How can an antibody grip a small surface where positive and negative charges lie among exposed nonpolar side chains? Covering the nonpolar groups is favorable, but stripping water from the charges beside them is costly. That is the problem posed by this target, a bacterial cold shock protein of the CspA family.

Target sequence: MVKGSVKNWNADRGYGFIISDEGDDIFVNANDLHISLQKRGLREGDRVKFDIKTDMKGDRAVNVRLDV

The binder is an antibody Fv, with its heavy chain (HC) and light chain (LC) each numbered sequentially.

Starting sequences: VH: QVQLQQSGPELVRPGVSVKISCKGSGYTFTNYQMHWVKQSHAKSLEWIGVFFPANGQPNYNQKFKGRATMTVDKSSSTAYMELARLTSEDSAIYYCARAPDDPDPPLIFDYWGQGTSVTVSS VL: DIVLTQSPASLAVSLGQRATISCRASESLLFSTTNDLNWFQQKPGQPPKLLISAASNLESGVPARFIGSGSGTDFSLNIHPVEEDDTAMYFCQQKRDTPLTFGGGTKLEIK

Predicted complex (target, then binder):
């Protein structure tokens, strides 16, 4: 489980990037948001918590939720 | 008073479709997710999916994708779930259940409809 | 899919005694400091009713004799003292990942 801040979010295209608290730039897709955020989406500056999924294409954030 | 009122029992033959309604009252319909849950033999529960009335988006359990269709009518605060190509395996009680559109979601399914019995017989 | 395994499938408990229902998850339900596990009660002829959220948070109007505990993959619902009104099916349910899934249920009867 990782924490970070949303760097940018493109609501029309359904993707963005998160800067982790450790400084990594991590891709996020709208389909990988936790169901609690499916309607809301993300906003620049949101504090978030998430898991990292690693595959052949690299790392991405999954199960992303607000860190309140 | 929050209520979810579902349509009455259905007795159908295999191969047809059924469309179940769930009317919400006592709350702002578009502030809540509408979930659908199947309860089959021996009381096992299966999540069919969720519909977000505010933006018209569904999210289906892959097991039901392509057979289940969830819709809403915002003007009547009514959610619908249609299940196609029914078999005896689809004989069950189908529930609607609402959940808050809270992005930090402590609760899922806080109010449930009374259930709609679907019986598929030859 | 996250599988939830409940045990026992049924139990009969004497009035006033303790009932213990377990739920084991195939993957950890812990996210940060919160466990994504709910407990539901379903009385005969009724829809499910939420008892406990986040593994241990008692819902409004639910008696304090219902106690949820556990973390990660192992959870339990304790009912003590058991009362006549507790005759029901009990389900655990996870909200960690889609599809949302339920345990197979535990039938509680009063001897």
């Amino acid at each position: 489980m990782v924490k970070g801040s949303v760097k940018n979010w493109n609501a029309d295209r359904g993707y963005g990037f998160i800067i982790s608290d450790e400084g990594d730039d991590i891709f996020v897709n709208a389909n990988d948001l936790h169901i609690s955020l499916q309607k809301r989406g993300l906003r620049e500056g949101d504090r978030v918590k998430f898991d990292i999924k690693t595959d052949m294409k690299g790392d991405r954030a999954v199960n992303v939720r607000l860190d309140v | 008073q929050v209520q979810l009122q579902q349509s009455g029992p259905e007795l159908v033959r295999p191969g047809v479709s059924v469309k179940i309604s769930c009317k919400g009252s006592g709350y702002t319909f578009t502030n809540y997710q509408m979930h659908w849950v199947k309860q089959s033999h021996a009381k096992s529960l299966e999540w069919i999916g969720v519909f977000f009335p505010a933006n018209g988006q569904p999210n289906y359990n892959q097991k039901f994708k392509g057979r289940a269709t969830m819709t809403v009518d915002k003007s009547s605060s009514t959610a619908y779930m249609e299940l196609a190509r029914l078999t005896s395996e689809d004989s069950a009680i189908y529930y609607c259940a609402r959940a808050p559109d809270d992005p930090d979601p402590p609760l899922i399914f806080d109010y449930w409809g009374q259930g709609t019995s679907v019986t598929v017989s030859s | 899919d996250i599988v939830l395994t409940q045990s026992p499938a049924s139990l009969a408990v004497s009035l006033g005694q303790r009932a213990t229902i377990s739920c084991r998850a195939s993957e950890s339900l812990l996210f940060s400091t919160t466990n994504d596990l709910n407990w539901f009660q379903q009385k005969p002829g009724q829809p499910p009713k939420l008892l406990i959220s986040a593994a241990s948070n008692l819902e409004s109007g639910v008696p304090a004799r219902f106690i949820g505990s556990g973390s990660g993959t192992d959870f339990s619902l304790n009912i003590h003292p058991v009362e006549e009104d507790d005759t029901a099916m009990y389900f655990c349910q996870q909200k960690r990942d889609t599809p949302l899934t339920f345990g197979g249920g535990t039938k509680l009867e009063i001897k």

Every structure and every change in binding described here is computed, with none measured in an experiment. Residues marked HC or LC belong to the binder, and all others to the target. Each variant is compared with the working design, the best so far. Initially this is the starting Fv, whose position on the target is too uncertain to assign contacts.

What happens when LC R96L trades a positive charge in CDR-L3 for a nonpolar side chain?

Prediction: The variant is expected to be a weaker binder. It has no reliable pose either, so contacts cannot explain why.

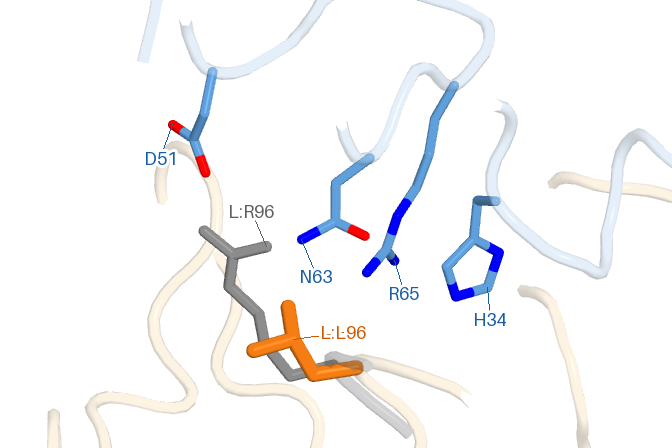
LC R96L is shown with target H34, D51, N63 and R65, the old side chain in gray, the new in orange and the target's residues in blue. The close-ups each come from a single predicted structure, whose polar contacts are dashed; a bond that most other predictions lack is treated as absent in the text.

How does the Fv fare when LC F31I removes an aromatic ring from CDR-L1 and LC D97G removes an acid from CDR-L3?

Prediction: The pair gives a predicted loss, and the placement stays uncertain.

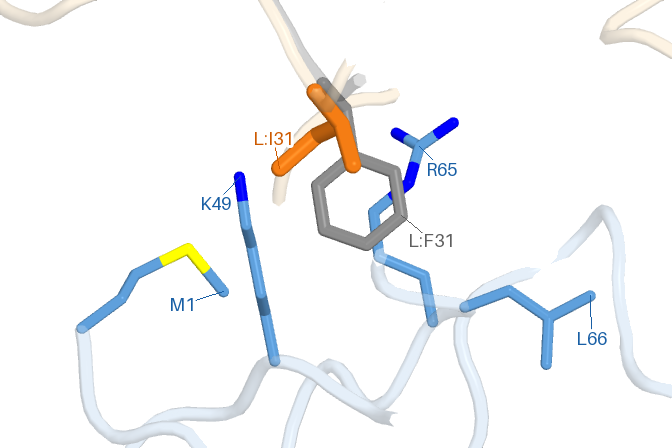
LC F31I is shown near target M1, K49, R65 and L66, with the old binder laid onto the new pose.

What if CDR-L1 gains an acid through LC F31D and exchanges another for rigid proline through LC D36P?

Prediction: These substitutions are predicted to diminish binding, again without a dependable structure to interpret.

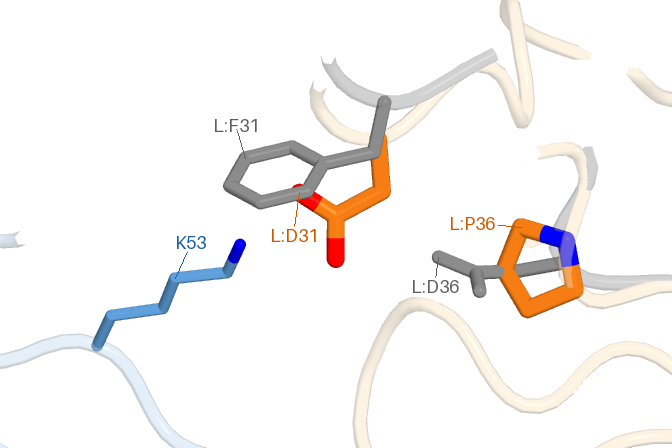
LC F31D and LC D36P appear with target K53, the old binder overlaid on the new pose.

What comes of introducing small hydroxyl side chains, with HC H35S in CDR-H1 and HC D102T in CDR-H3?

Prediction: A weaker binder is expected. How it meets the target remains unresolved.

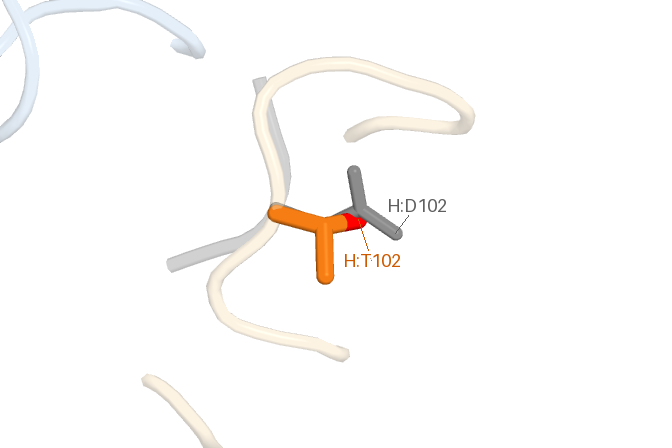
HC D102T is shown, with no target residue near enough to draw.

How does binding respond when HC P58G loosens the CDR-H2 backbone and LC S32L makes CDR-L1 more nonpolar?

Prediction: The result is a predicted loss, with no settled pose to suggest a cause.

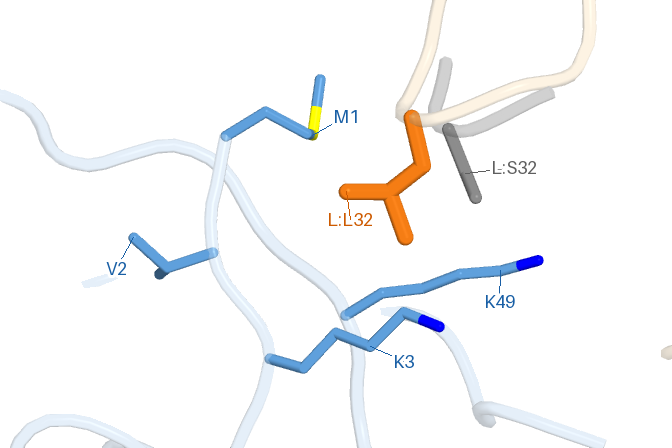
LC S32L appears with target M1, V2, K3 and K49.

What if LC S32L is paired instead with LC R96T, which shortens and neutralizes that side chain?

Prediction: This combination is predicted to destabilize the complex, whose geometry is still unclear. The starting Fv remains the working design.

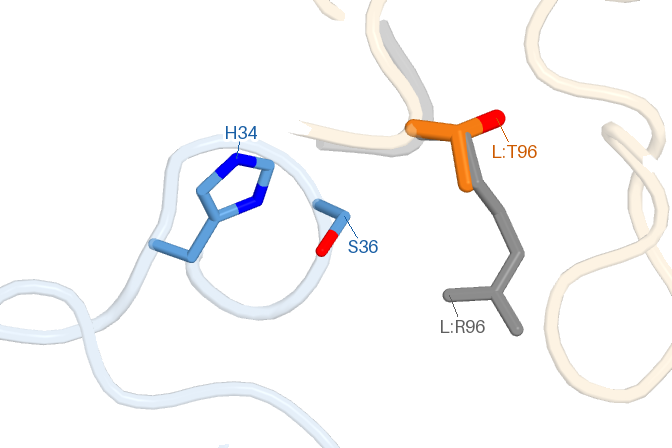
LC R96T is shown near target H34 and S36, with the old binder laid onto the new pose.

What does a small polar replacement for the same arginine, LC R96S, do alone?

Prediction: It is predicted to diminish binding, and no trustworthy pose emerges. Since leucine and serine both fall short, arginine's charge or reach probably matters.

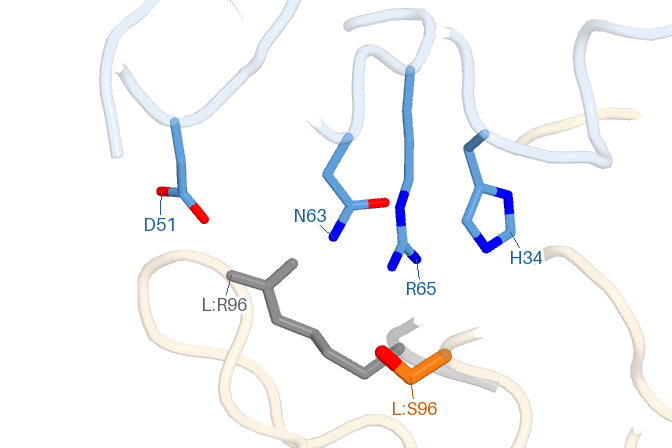
LC R96S appears with target H34, D51, N63 and R65.

What follows when LC S32D replaces the CDR-L1 serine with a short acid?

Prediction: There is a large predicted gain, and the Fv now adopts a well-defined pose. LC D32 lies against target M1 and K49 and forms a salt bridge with K49. That pairing likely anchors the loop, outweighing repulsion from nearby target D67. This variant becomes the working design.

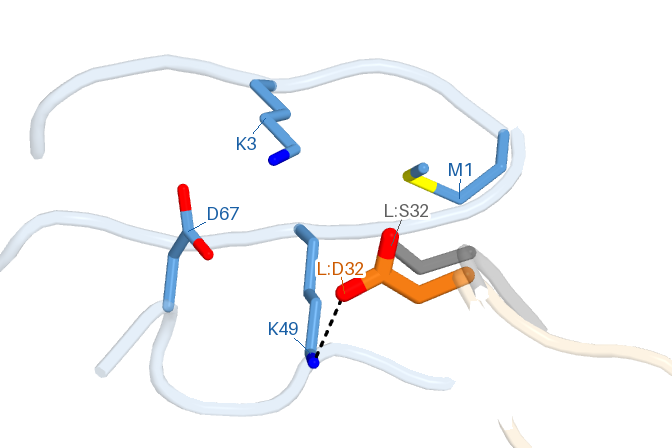
LC S32D is shown with target M1, K3, K49 and D67.

HC N55 in CDR-H2 grazes target Q38 and K39, while HC D101 in CDR-H3 forms a salt bridge with K39. What do HC N55D and HC D101Y do together?

Prediction: The variant is expected to be a much weaker binder. HC Y101 still rests against K39 but cannot pair with its charge. HC D55 only brushes that lysine, so the relocated acid apparently fails to replace the bridge.

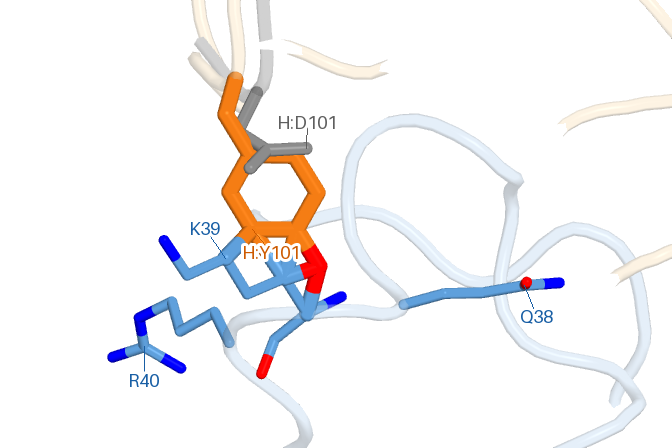
HC D101Y appears with target Q38, K39 and R40.

LC F31 nestles among target M1, K49, F50 and R65, and LC T98 in CDR-L3 touches I35. What is the effect of LC F31L with LC T98D?

Prediction: Binding is predicted to diminish. Leucine keeps only K49 and R65, while aspartate skims I35, Q38 and N63. HC V50 also loses I35, though the LC K95 backbone gains a hydrogen bond to R65. Either the missing ring or a charge beside nonpolar I35 could be responsible.

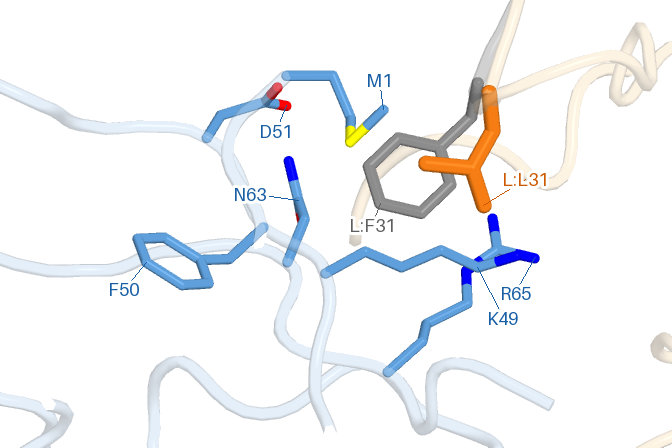
LC F31L is shown among target M1, K49, F50, D51, N63 and R65.

What if LC F31N replaces that ring with an amide while LC D32E lengthens the acid paired with target K49?

Prediction: The predicted loss is large, and the pose becomes uncertain again. Keeping a negative charge is evidently not enough, but the longer acid cannot be judged separately from the lost ring.

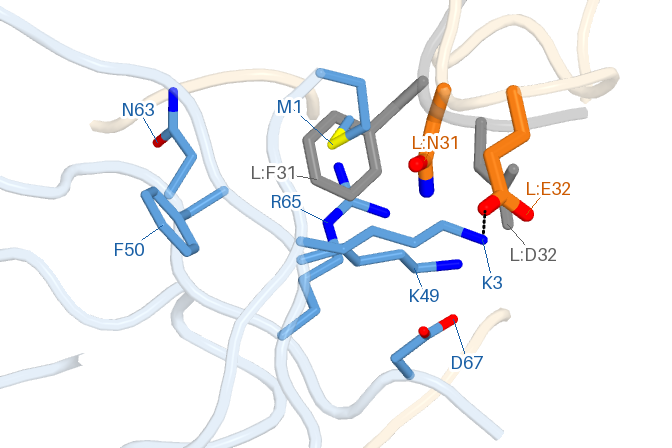
LC D32E and LC F31N appear with target residues including M1, K49, F50 and R65.

HC P58 has no lasting target contact, and LC K95 in CDR-L3 hydrogen-bonds through its backbone to target H34. How do HC P58S and LC K95I fare?

Prediction: Together they are predicted to stabilize the complex, and both enter the working design. The HC S58 backbone bonds to target Q38, and LC I95 preserves the H34 bond, although HC F52 loses I35 and HC P106 loses H34 and S36. Removing proline may free the backbone to meet Q38, but either substitution could supply the benefit.

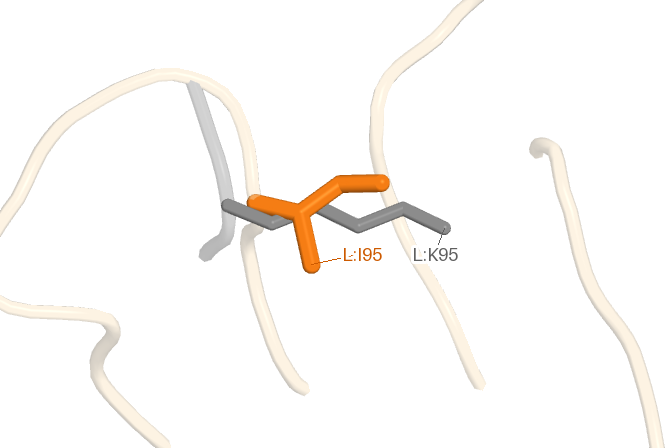
LC K95I is shown, with no target residue close enough to include.

What happens when HC D101T alone puts a small neutral residue in place of the acid bridging to target K39?

Prediction: It is predicted to diminish binding sharply. Threonine still touches K39, and HC N59 picks up I35, but the salt bridge is gone. As with tyrosine here, contact without charge appears insufficient.

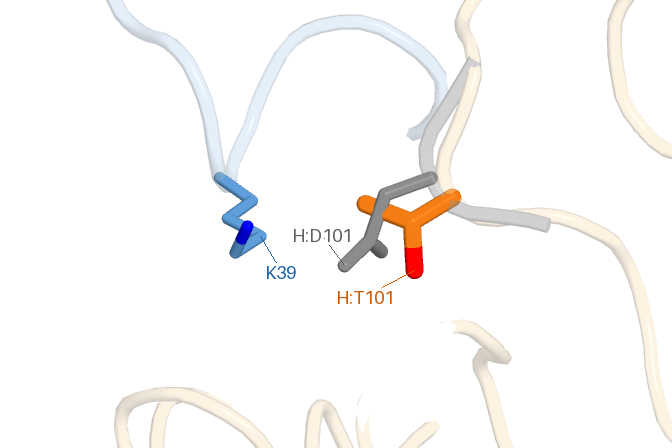
HC D101T appears beside target K39.

In the working design, LC D32 bridges to target K3 and K49, while LC R96 bridges to D51 near the like charge of R65. What do LC D32S and LC R96K do?

Prediction: A much weaker binder is expected. Serine stays against M1 and K49 without the bridges, and lysine loses D51, only grazing H34, N63 and R65. Other contacts shift too, including LC L100 leaving I35. The lost charge pairs are the likely cause, though their shares cannot be separated.

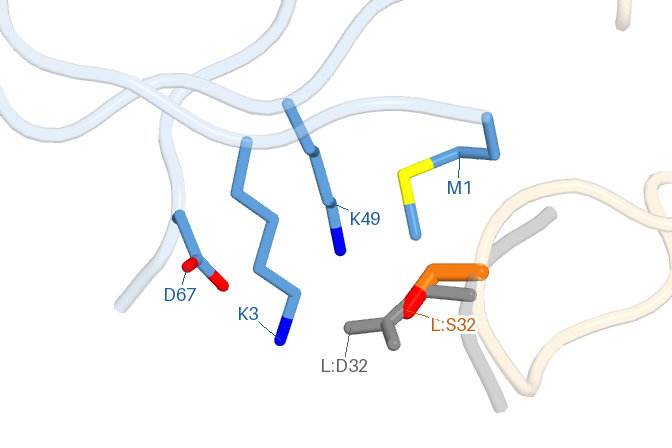
LC D32S is shown with target M1, K3, K49 and D67.

HC T30 in CDR-H1 brushes target K39, and HC A54 in CDR-H2 sits against it. What comes of the more hydrophobic HC T30V and HC A54I?

Prediction: Predicted binding is essentially unchanged, and the working design stays as it is. Valine makes no consistent contact, isoleucine meets K39 as alanine does, and HC P106 regains H34. The added bulk seems to find little more to cover.

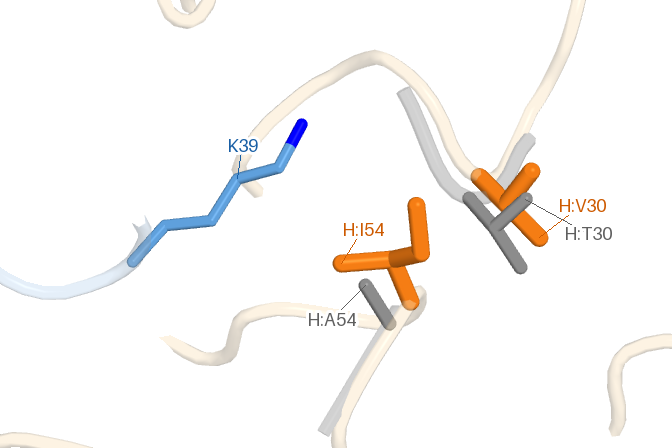
HC A54I and HC T30V appear with target K39.

LC L100 in CDR-L3 rests on target I35. How does the larger, aromatic LC L100Y compare?

Prediction: It is predicted to destabilize the complex greatly. Tyrosine still meets I35, but HC S58 loses its bond to Q38, HC F52 shifts from K39 to I35, and HC L107 leaves H34. The ring probably crowds the interface, at a cost that a new contact between HC P103 and target L66 cannot repay.

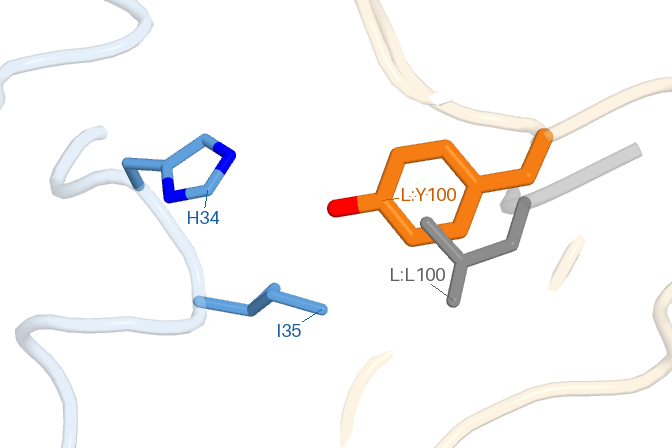
LC L100Y is shown with target H34 and I35.

In CDR-H3, HC D104 just reaches target V68, and HC P105 has no regular partner. What results from HC D104L with HC P105S?

Prediction: The pair is predicted to boost binding and joins the working design. Leucine settles against target L66 and V68, while serine remains without a partner. HC P103 gains L37 and L66, HC N55 takes over from HC A54 against K39, and LC D97 loses a hydrogen bond to N63. Matching a nonpolar patch with leucine is a plausible reason, though a looser loop may also contribute.

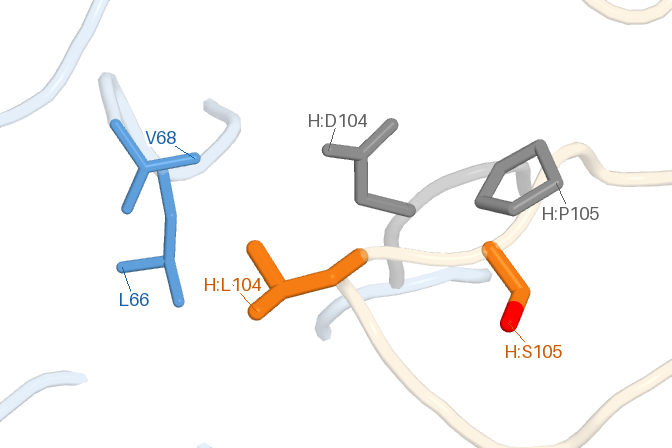
HC D104L and HC P105S appear with target L66 and V68.

LC F31 now touches target M1, K49, F50, D51, N63 and R65, and LC T98 lies against I35. What if LC F31Y adds a hydroxyl while LC T98I removes one?

Prediction: The outcome is a predicted loss. Tyrosine hydrogen-bonds to the backbone of K49, N63 and R65 but gives up F50 and D51, while isoleucine retains I35. The new bonds may not repay the lost packing and the cost of taking a hydroxyl out of water, although LC T98I could also be responsible.

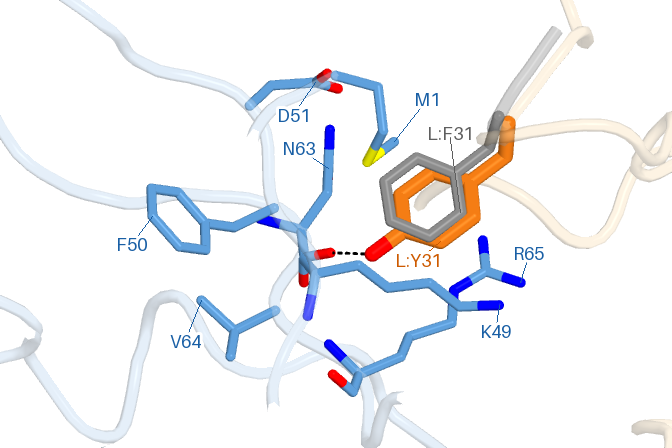
LC F31Y is shown among target residues including K49, F50, D51, N63 and R65.

The best design overall carries LC S32D, LC K95I, HC P58S, HC D104L and HC P105S. It has a confidently modelled interface and is expected to be a much stronger binder than the starting Fv.

Final sequences: VH: QVQLQQSGPELVRPGVSVKISCKGSGYTFTNYQMHWVKQSHAKSLEWIGVFFPANGQSNYNQKFKGRATMTVDKSSSTAYMELARLTSEDSAIYYCARAPDDPLSPLIFDYWGQGTSVTVSS VL: DIVLTQSPASLAVSLGQRATISCRASESLLFDTTNDLNWFQQKPGQPPKLLISAASNLESGVPARFIGSGSGTDFSLNIHPVEEDDTAMYFCQQIRDTPLTFGGGTKLEIK

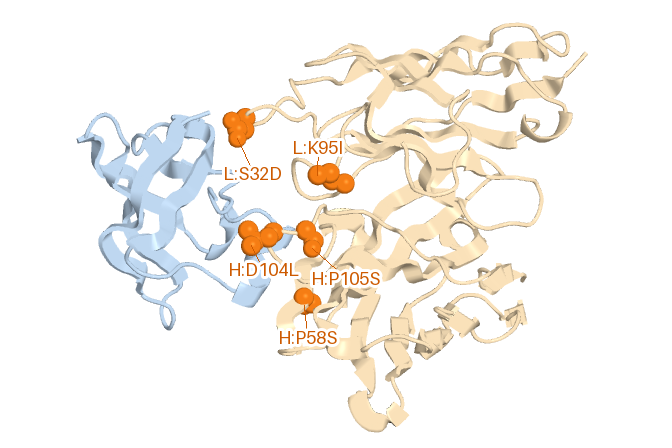
The whole final complex shows the target in pale blue, the binder in pale orange and the side chains that differ from the start as orange spheres.

Against this target, the predictions favor well-placed charge pairs. The clearest cases, each isolated by a single substitution, are aspartate at LC 32 facing target K49 and aspartate at HC 101 facing K39. LC R96 paired with target D51 and LC D36 paired with R65 complete the modelled network.

They also favor nonpolar side chains of fitting size: phenylalanine at LC 31 against the strand bearing target K49 and F50, leucine at LC 100 beside LC T98 and HC L107 around I35, and leucine at HC 104 on L66 and V68. Support for LC F31 and HC L104 comes only from paired substitutions, as does that for the serines at HC 58 and HC 105 and isoleucine at LC 95. Hydrogen bonds from HC Q33 to the I35 backbone, and from HC S58 and HC N59 to Q38, accompany this packing. The predictions argue against neutralizing the paired charges or putting a bulky ring at LC 100 and, less directly, against replacing LC F31 or placing an acid beside target I35.